The binder, a nanobody, covers a surface of bacterial CutA where parts of two helices meet neighbouring strands and loops, bringing together charged, aliphatic and aromatic side chains.

Target sequence: METDYTVVFVTASSRLEAEKIAQVLVEEKLAACVSLMPIHSIYTWESKLCRADEWQLIIKTDLRKFEPLTIRVKQLHSYEVPEVIALPIVNGLVSYLDWIAAQTQTL

Starting nanobody: QVQLVESGGGLVQAGGSLRLSCAASGFTNFNGINYWYRQAPGKEREWVAAILPKLDLTEYADSVKGRFTISRDNAKNTVYLQMNSLKPEDTAVYYCYVRDQGAYWGQGTQVTVSA

Predicted structure:
Amino acid sequence: METDYTVVFVTASSRLEAEKIAQVLVEEKLAACVSLMPIHSIYTWESKLCRADEWQLIIKTDLRKFEPLTIRVKQLHSYEVPEVIALPIVNGLVSYLDWIAAQTQTL
Amino acid sequence: QVQLVESGGGLVQAGGSLRLSCAASGFTNFNGINYWYRQAPGKEREWVAAILPKLDLTEYADSVKGRFTISRDNAKNTVYLQMNSLKPEDTAVYYCYVRDQGAYWGQGTQVTVSA
């Protein structure tokens, strides 16, 4: 059984961009927490194999915030096609999930 | 086809100023992060400054903070580097670089600062 909560992955090309997007999402209550880590990515772009150092945003939020979160990320992101994918939180510490709910309330 | 063309380099005495330009063409949207890099003779290319147009943020290498200013004219798809209080160690080829999901380099412009 799945909860009402999700982890959303977003990738950015710079730490400064990742930190600013994370700040905006938390301040606007679109996310309860955003963790950042450096990653190395391998992908195809414009028919060329690319290798790049990037920053992974690991976003904990309410699944019902996914659509407005996506809209906001697209407004802030330098990529034309940014990674924005949601993974279900199937279970979690109840007090932690309650905290996510509290941090993402907009009233 | 994406093109980045730098201009504004030249010879200047220490303490002087120069303004570099990077004119961009061929982008569908010019929203990528704009960087200046430089490479001095015998050294590795190094980052100098960045501007993040969607976030309206700028960032500088410690060696140039307070002396250099990166800016952008959105109407002209042009990025600038205002270089003040120039020092001989600022002598280098300066490169414009744009990063979105791709990565694009200009050809470079020479800046030479004489003692």

All structures and binding outcomes here are computed predictions, not measurements. Residues are numbered sequentially along each chain, without an antibody numbering scheme. Every mutation is made in the binder, on the best design so far, called the parent sequence.

Q: Does Ile33→Leu, in CDR1, lose or gain predicted affinity relative to the starting nanobody?

A: It loses a great deal. Ile33 rests against target Glu17, and with leucine the binder cannot be placed reliably. The two side chains are equal in size, so the position of the branch probably matters.

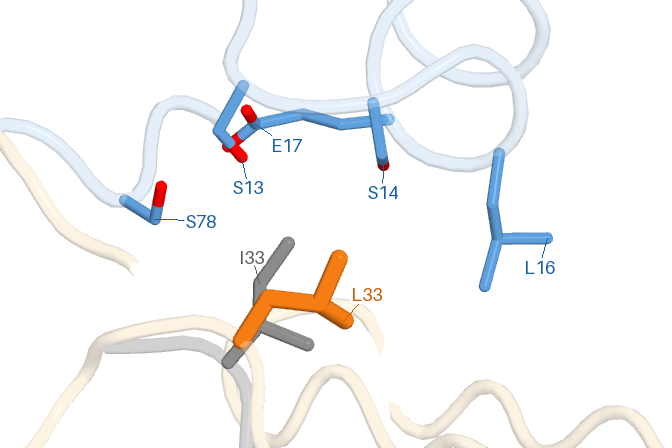
Ile33→Leu near target Ser13, Ser14, Leu16, Glu17 and Ser78, with the old side chain gray, the new one orange and the target blue. These views use one predicted model apiece and draw its polar contacts as dashes; some don't hold up in repeat predictions, and the text doesn't count them.

Q: Does Asn31→Arg/Leu55→Ile compromise predicted binding?

A: Yes, severely. In CDR1, Arg31 turns a marginal contact with target Glu80 into a salt bridge. In CDR2, however, Ile55 keeps target Lys20 and Leu76 but loses Glu17, while binder Leu57 loses target Lys20. Poorer helix packing may outweigh the new charge pair, though neither mutation is tested alone.

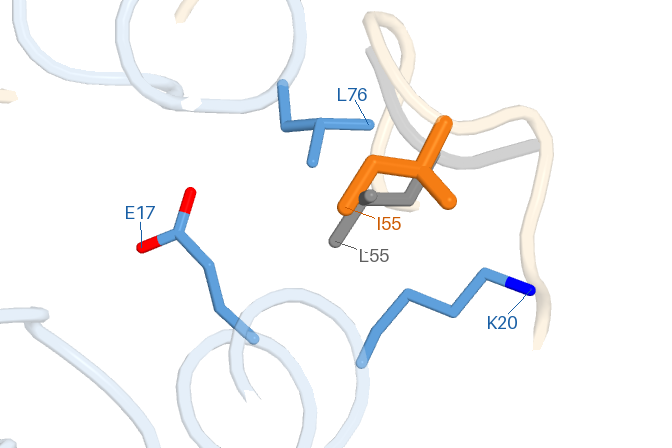
Leu55→Ile beside target Glu17, Lys20 and Leu76.

Q: How does Asp100→Asn, in CDR3, affect recognition of the target?

A: Predicted recognition looks essentially the same, and the parent sequence stays. Aspartate only brushes target Ser78 and Tyr79, and asparagine adds equally faint contacts with Trp45 and Glu80. The negative charge seems dispensable.

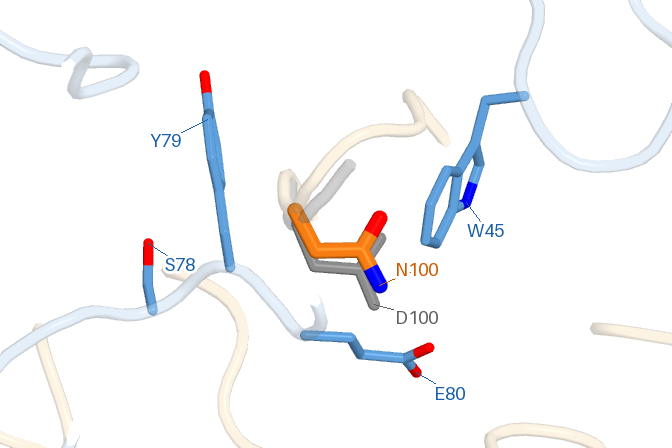
Asp100→Asn near target Trp45, Ser78, Tyr79 and Glu80.

Q: True or false: Asp100→Thr/Gln101→Asn changes binding very little.

A: False; predicted binding improves, and both mutations enter the parent sequence. Thr100 remains peripheral. Asn101, one methylene shorter than glutamine, preserves the packing against target Trp45, Tyr79 and Val81 and the hydrogen bonds to the backbone of Glu80 and Val81. Binder Tyr104 gains a hydrogen bond to target Trp45. CDR3 may sit more snugly, but neither mutation can be credited separately.

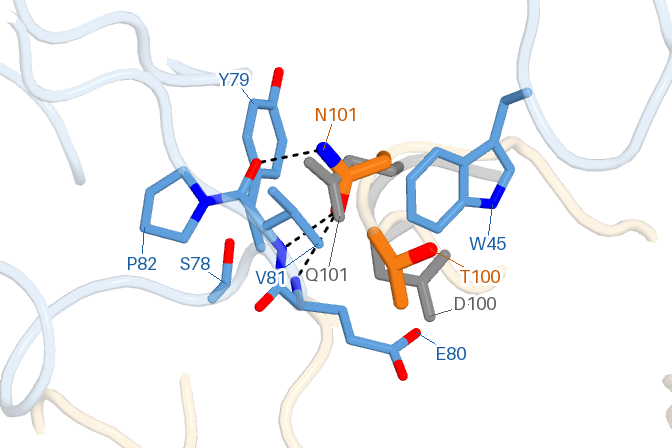
Asp100→Thr/Gln101→Asn among target Trp45 and Ser78 through Pro82.

Q: Is binding diminished in the Leu55→Glu/Arg99→Met variant?

A: Yes, predicted binding is greatly diminished, with no dependable model of the complex. Leu55 lay against target Glu17, Lys20 and Leu76, where a carboxylate could be repelled by Glu17. Methionine in CDR3 cannot reproduce Arg99's salt bridge to target Glu54 or its hydrogen bonds to target tyrosines. Either change could be responsible.

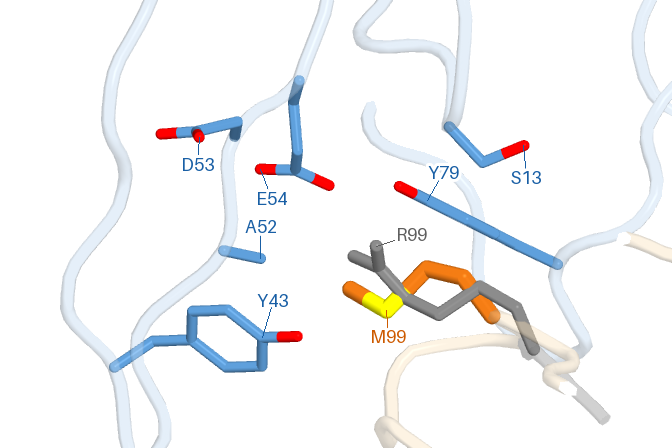
Arg99→Met near target Ser13, Tyr43, Glu54 and Tyr79.

Q: Does Leu55→Phe/Tyr104→Leu lose or gain affinity relative to the parent sequence?

A: It loses predicted affinity heavily. Phe55 trades target Glu17 for Ile21, and binder Lys54 loses its hydrogen bond to the backbone of target Lys74. In CDR3, Leu104 has no hydroxyl and gives up the bonds to target Trp45 and Glu46. Both loops thus shed polar contacts, which plausibly explains the drop.

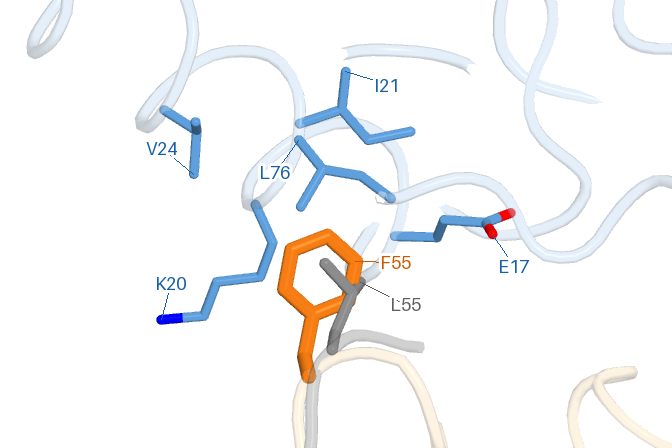
Leu55→Phe beside target Glu17, Lys20, Ile21, Val24 and Leu76.

Q: Does Asn101→Thr/Gly102→Ala, in CDR3, compromise binding?

A: Yes, the prediction is far worse. Thr101 hydrogen-bonds to target Glu80 but gives up packing against Tyr79 and Val81. Ala102 presses on target Trp45, which glycine only grazed, while binder Tyr104 loses its bond to that ring. The added methyl contact apparently cannot replace the original network.

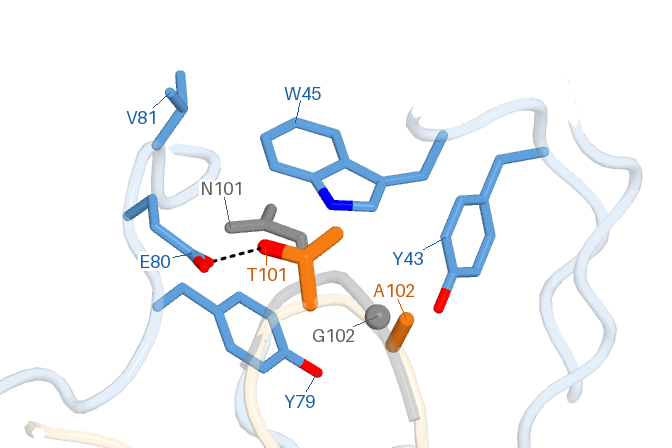
Asn101→Thr/Gly102→Ala among target Tyr43, Trp45, Tyr79, Glu80 and Val81.

Q: What does Leu52→Tyr, in CDR2, do to recognition?

A: Predicted recognition improves, and Tyr52 joins the parent sequence. Leucine lay against target Leu16 and Glu17. Tyrosine keeps Leu16 and adds a hydrogen bond to target Ser14, although both it and binder Ile33 lose Glu17. A ring tipped with a hydroxyl seems well matched to a nonpolar patch bordered by serine.

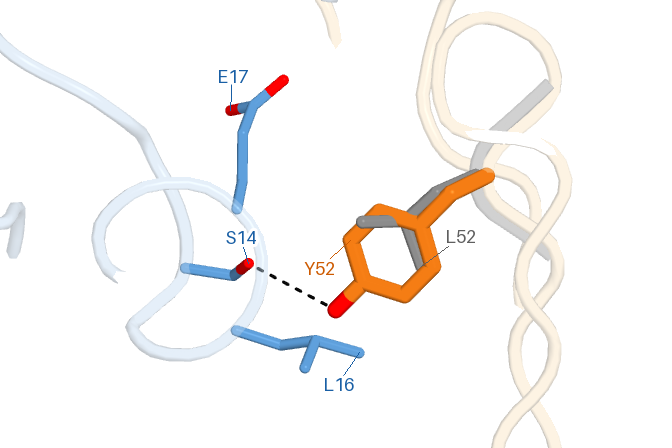
Leu52→Tyr beside target Ser14, Leu16 and Glu17.

Q: True or false: Asp56→Gly/Glu59→Pro, in CDR2, changes binding very little.

A: False; predicted binding deteriorates sharply, and no convincing bound arrangement emerges. Asp56 had no stable target contact, and Glu59 leaned on target Leu16. Glycine loosens a backbone and proline constrains it, so the loop may change shape, but the contacts alone do not explain the result.

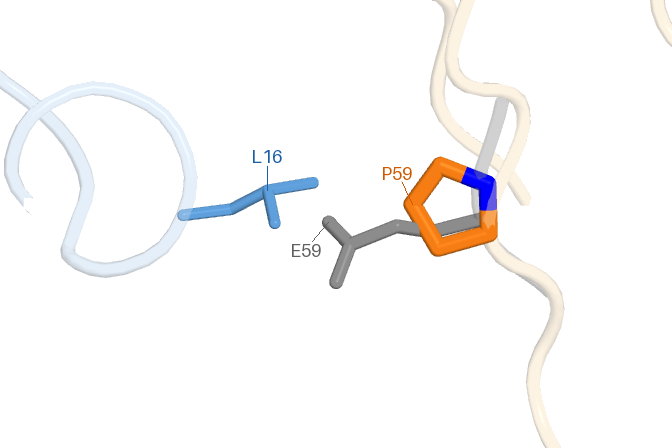
Glu59→Pro near target Leu16, with the variant overlaid on the earlier design's pose.

Q: Is binding diminished by Tyr52→Trp?

A: Yes, predicted binding is much diminished. Tryptophan covers target Leu16 and Glu17 but loses the Ser14 hydrogen bond, and binder Leu57 comes off target Leu16. The larger ring probably crowds its neighbours as well as lacking the hydroxyl.

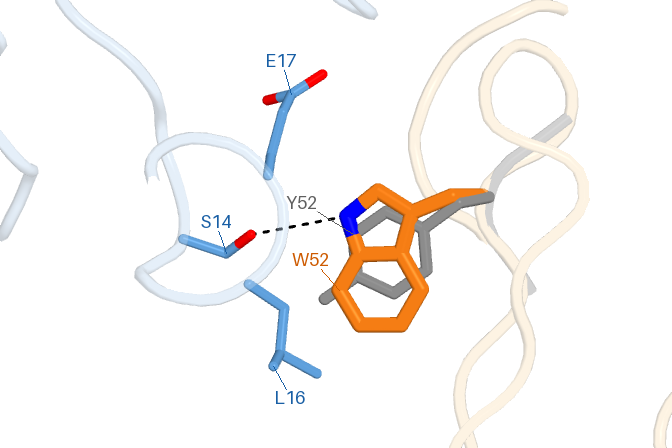
Tyr52→Trp beside target Ser14, Leu16 and Glu17.

Q: Does Pro53→Val/Glu59→Pro lose or gain affinity?

A: Neither gain nor loss is predicted, so the parent sequence stands. CDR2 position 53 makes no lasting target contact with either side chain, and Pro59 meets target Leu16 as glutamate did.

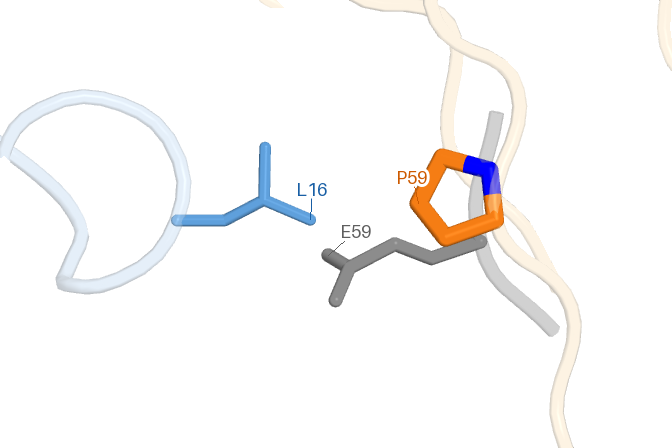
Glu59→Pro beside target Leu16.

Q: Does Gly32→Lys/Leu55→Tyr compromise binding?

A: Yes, modelled binding falls steeply. Gly32 only skimmed target Ser78, whereas Lys32 forms a salt bridge from CDR1 to target Glu80, which binder Thr28 also hydrogen-bonds. Tyr55 adds packing on target Leu16 and a bond to the Leu76 backbone. Yet binder Tyr52 loses target Ser14, suggesting that the new contacts come at the expense of the existing fit.

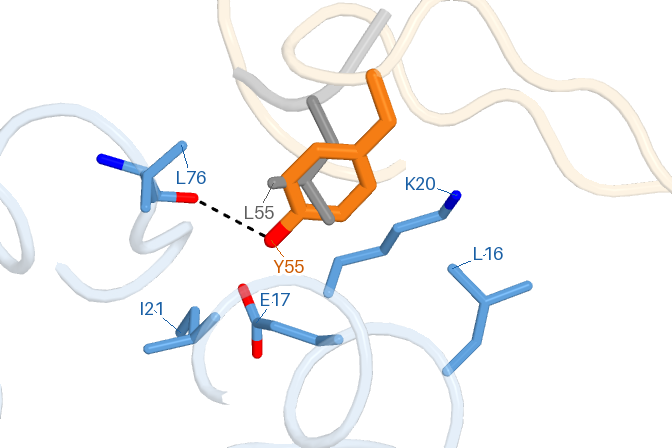
Leu55→Tyr among target Leu16, Glu17, Lys20, Ile21 and Leu76.

Q: How does Ile33→Ala affect recognition?

A: Predicted recognition suffers badly. In the current parent sequence Ile33 sits against target Ser78, which alanine scarcely reaches. Binder Tyr35 gains a hydrogen bond to target Ser13, and binder Arg99 gains packing on target Tyr79, but these evidently fail to compensate for the missing bulk.

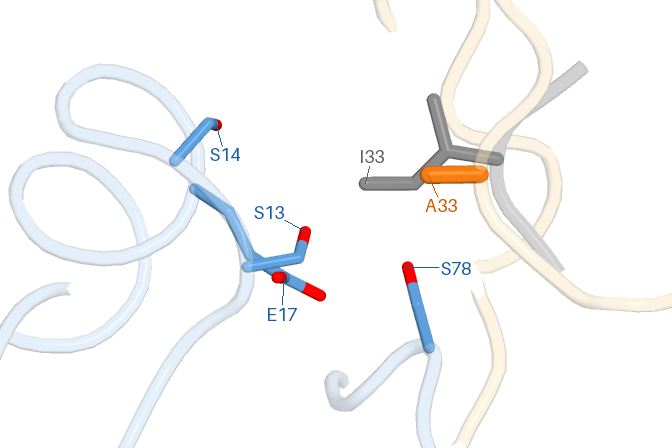
Ile33→Ala near target Ser13, Ser14, Glu17 and Ser78.

Q: True or false: Glu59→Pro alone changes binding very little.

A: True, in the prediction, and the mutation is not kept. Both side chains offer carbon atoms to target Leu16, so this contact appears to need no charge.

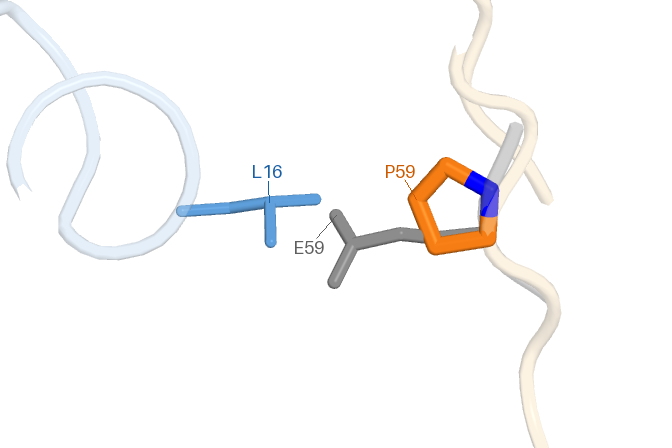
Glu59→Pro next to target Leu16.

Q: Is binding diminished by Asp56→Gly alone?

A: No, predicted binding is about level, and the parent sequence is unchanged. Neither residue steadily engages the target. Asp56→Gly and Glu59→Pro are therefore each tolerated although the pair fares very poorly, perhaps because CDR2 can absorb only one of these backbone changes.

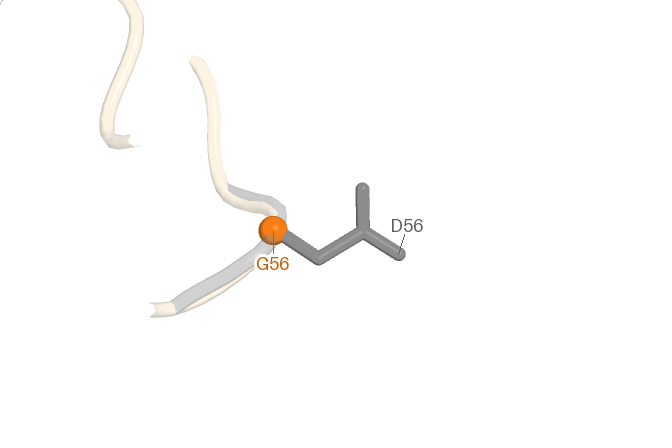
Asp56→Gly, with no target residue close enough to draw.

Q: Does Asn34→Ser, in CDR1, lose or gain affinity?

A: Neither; predicted affinity is about the same, and Asn34 stays. Both small polar side chains lack a persistent target contact, so there is probably little to disturb.

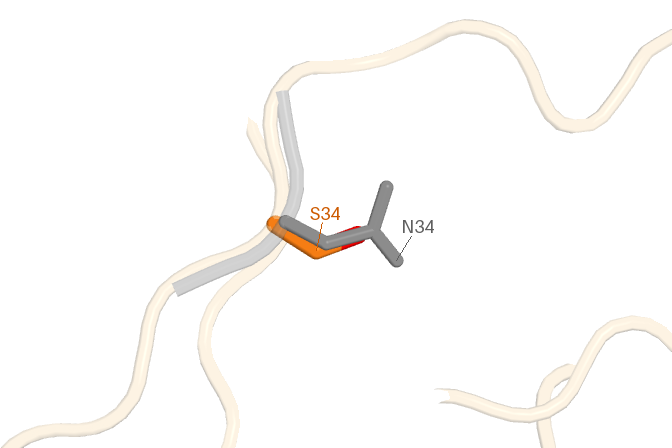
Asn34→Ser, with no target residue near enough to show.

Q: Does Gly32→Ala/Leu55→Tyr compromise binding?

A: Yes, predicted binding is far poorer. Ala32, like glycine, hardly meets target Ser78, though binder Asn29 gains a bond to that residue's backbone. Tyr55 again reaches target Leu16 and bonds to the Leu76 backbone, but binder Tyr52 loses target Ser14, and binder Lys54 loses the backbones of target Lys74 and His77. With two different partners at position 32 giving similar outcomes, bulky Tyr55 is the likelier cause, although it is never tested alone.

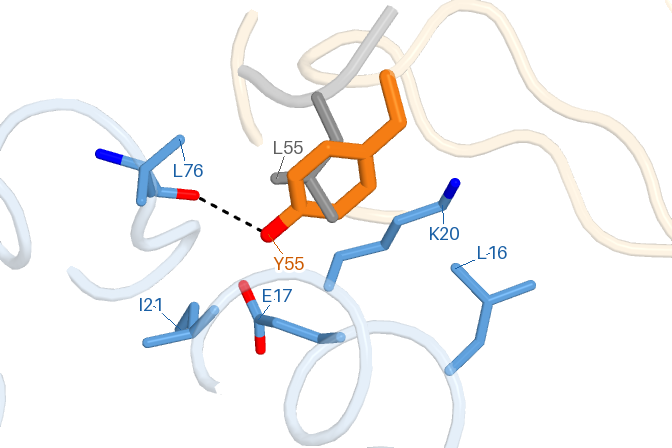
Leu55→Tyr beside target Leu16, Glu17, Lys20, Ile21 and Leu76.

Q: What is the effect of Thr100→Ile on recognition?

A: Predicted recognition suffers, so Thr100 stays. Both residues only graze target Ser78 and Tyr79, with isoleucine also approaching Glu80, so the contacts explain little. Since aspartate, asparagine and threonine are all accommodated, this edge of the interface may prefer a polar group.

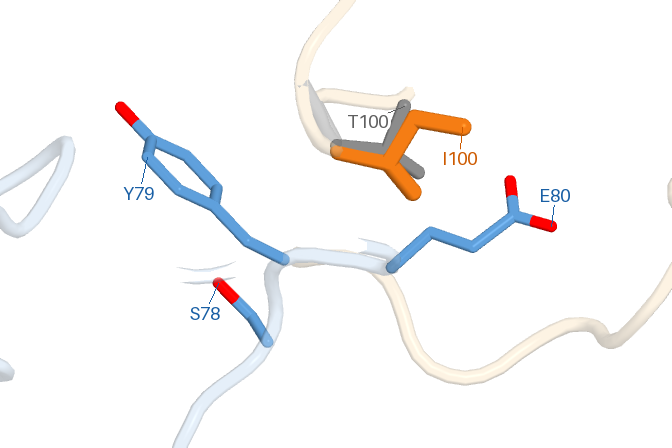
Thr100→Ile near target Ser78, Tyr79 and Glu80.

The best design overall carries Leu52→Tyr/Asp100→Thr/Gln101→Asn. It is predicted to bind better than the starting nanobody, and its interface is modelled with confidence.

Final sequence: QVQLVESGGGLVQAGGSLRLSCAASGFTNFNGINYWYRQAPGKEREWVAAIYPKLDLTEYADSVKGRFTISRDNAKNTVYLQMNSLKPEDTAVYYCYVRTNGAYWGQGTQVTVSA

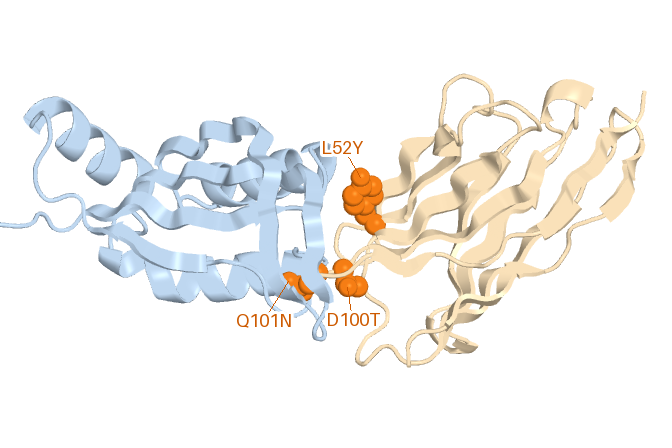
The final complex, with CutA pale blue, the nanobody pale orange and the side chains that differ from the start as orange spheres.

Against CutA's helices, the predictions favor a closely fitted CDR2. Binder Tyr52 covers target Leu16 and hydrogen-bonds to Ser14, while binder residues 57 and 59 add packing on that same leucine. Binder Lys54 bonds to the target backbone at Lys74, Gln75 and His77, and binder Leu55 fits against target Glu17, Lys20 and Leu76. In CDR1, isoleucine is favored at position 33, against target Ser78.

On the strands and loops, the predictions favor polar side chains in CDR3. Arg99 pairs with target Glu54, and a small polar residue suits binder position 100. Asn101 lies against target Trp45 and Tyr79 while bonding to the backbone of Glu80 and Val81, and binder Tyr104 bonds to target Trp45 and Glu46.

The predictions argue against shrinking or rebranching binder Ile33, putting tryptophan at 52 or isoleucine at 100, and combining Gly56 with Pro59. Every variant that replaces Leu55 also fares far worse, though always with a second mutation, and a new salt bridge to target Glu80 rescues neither variant that forms one.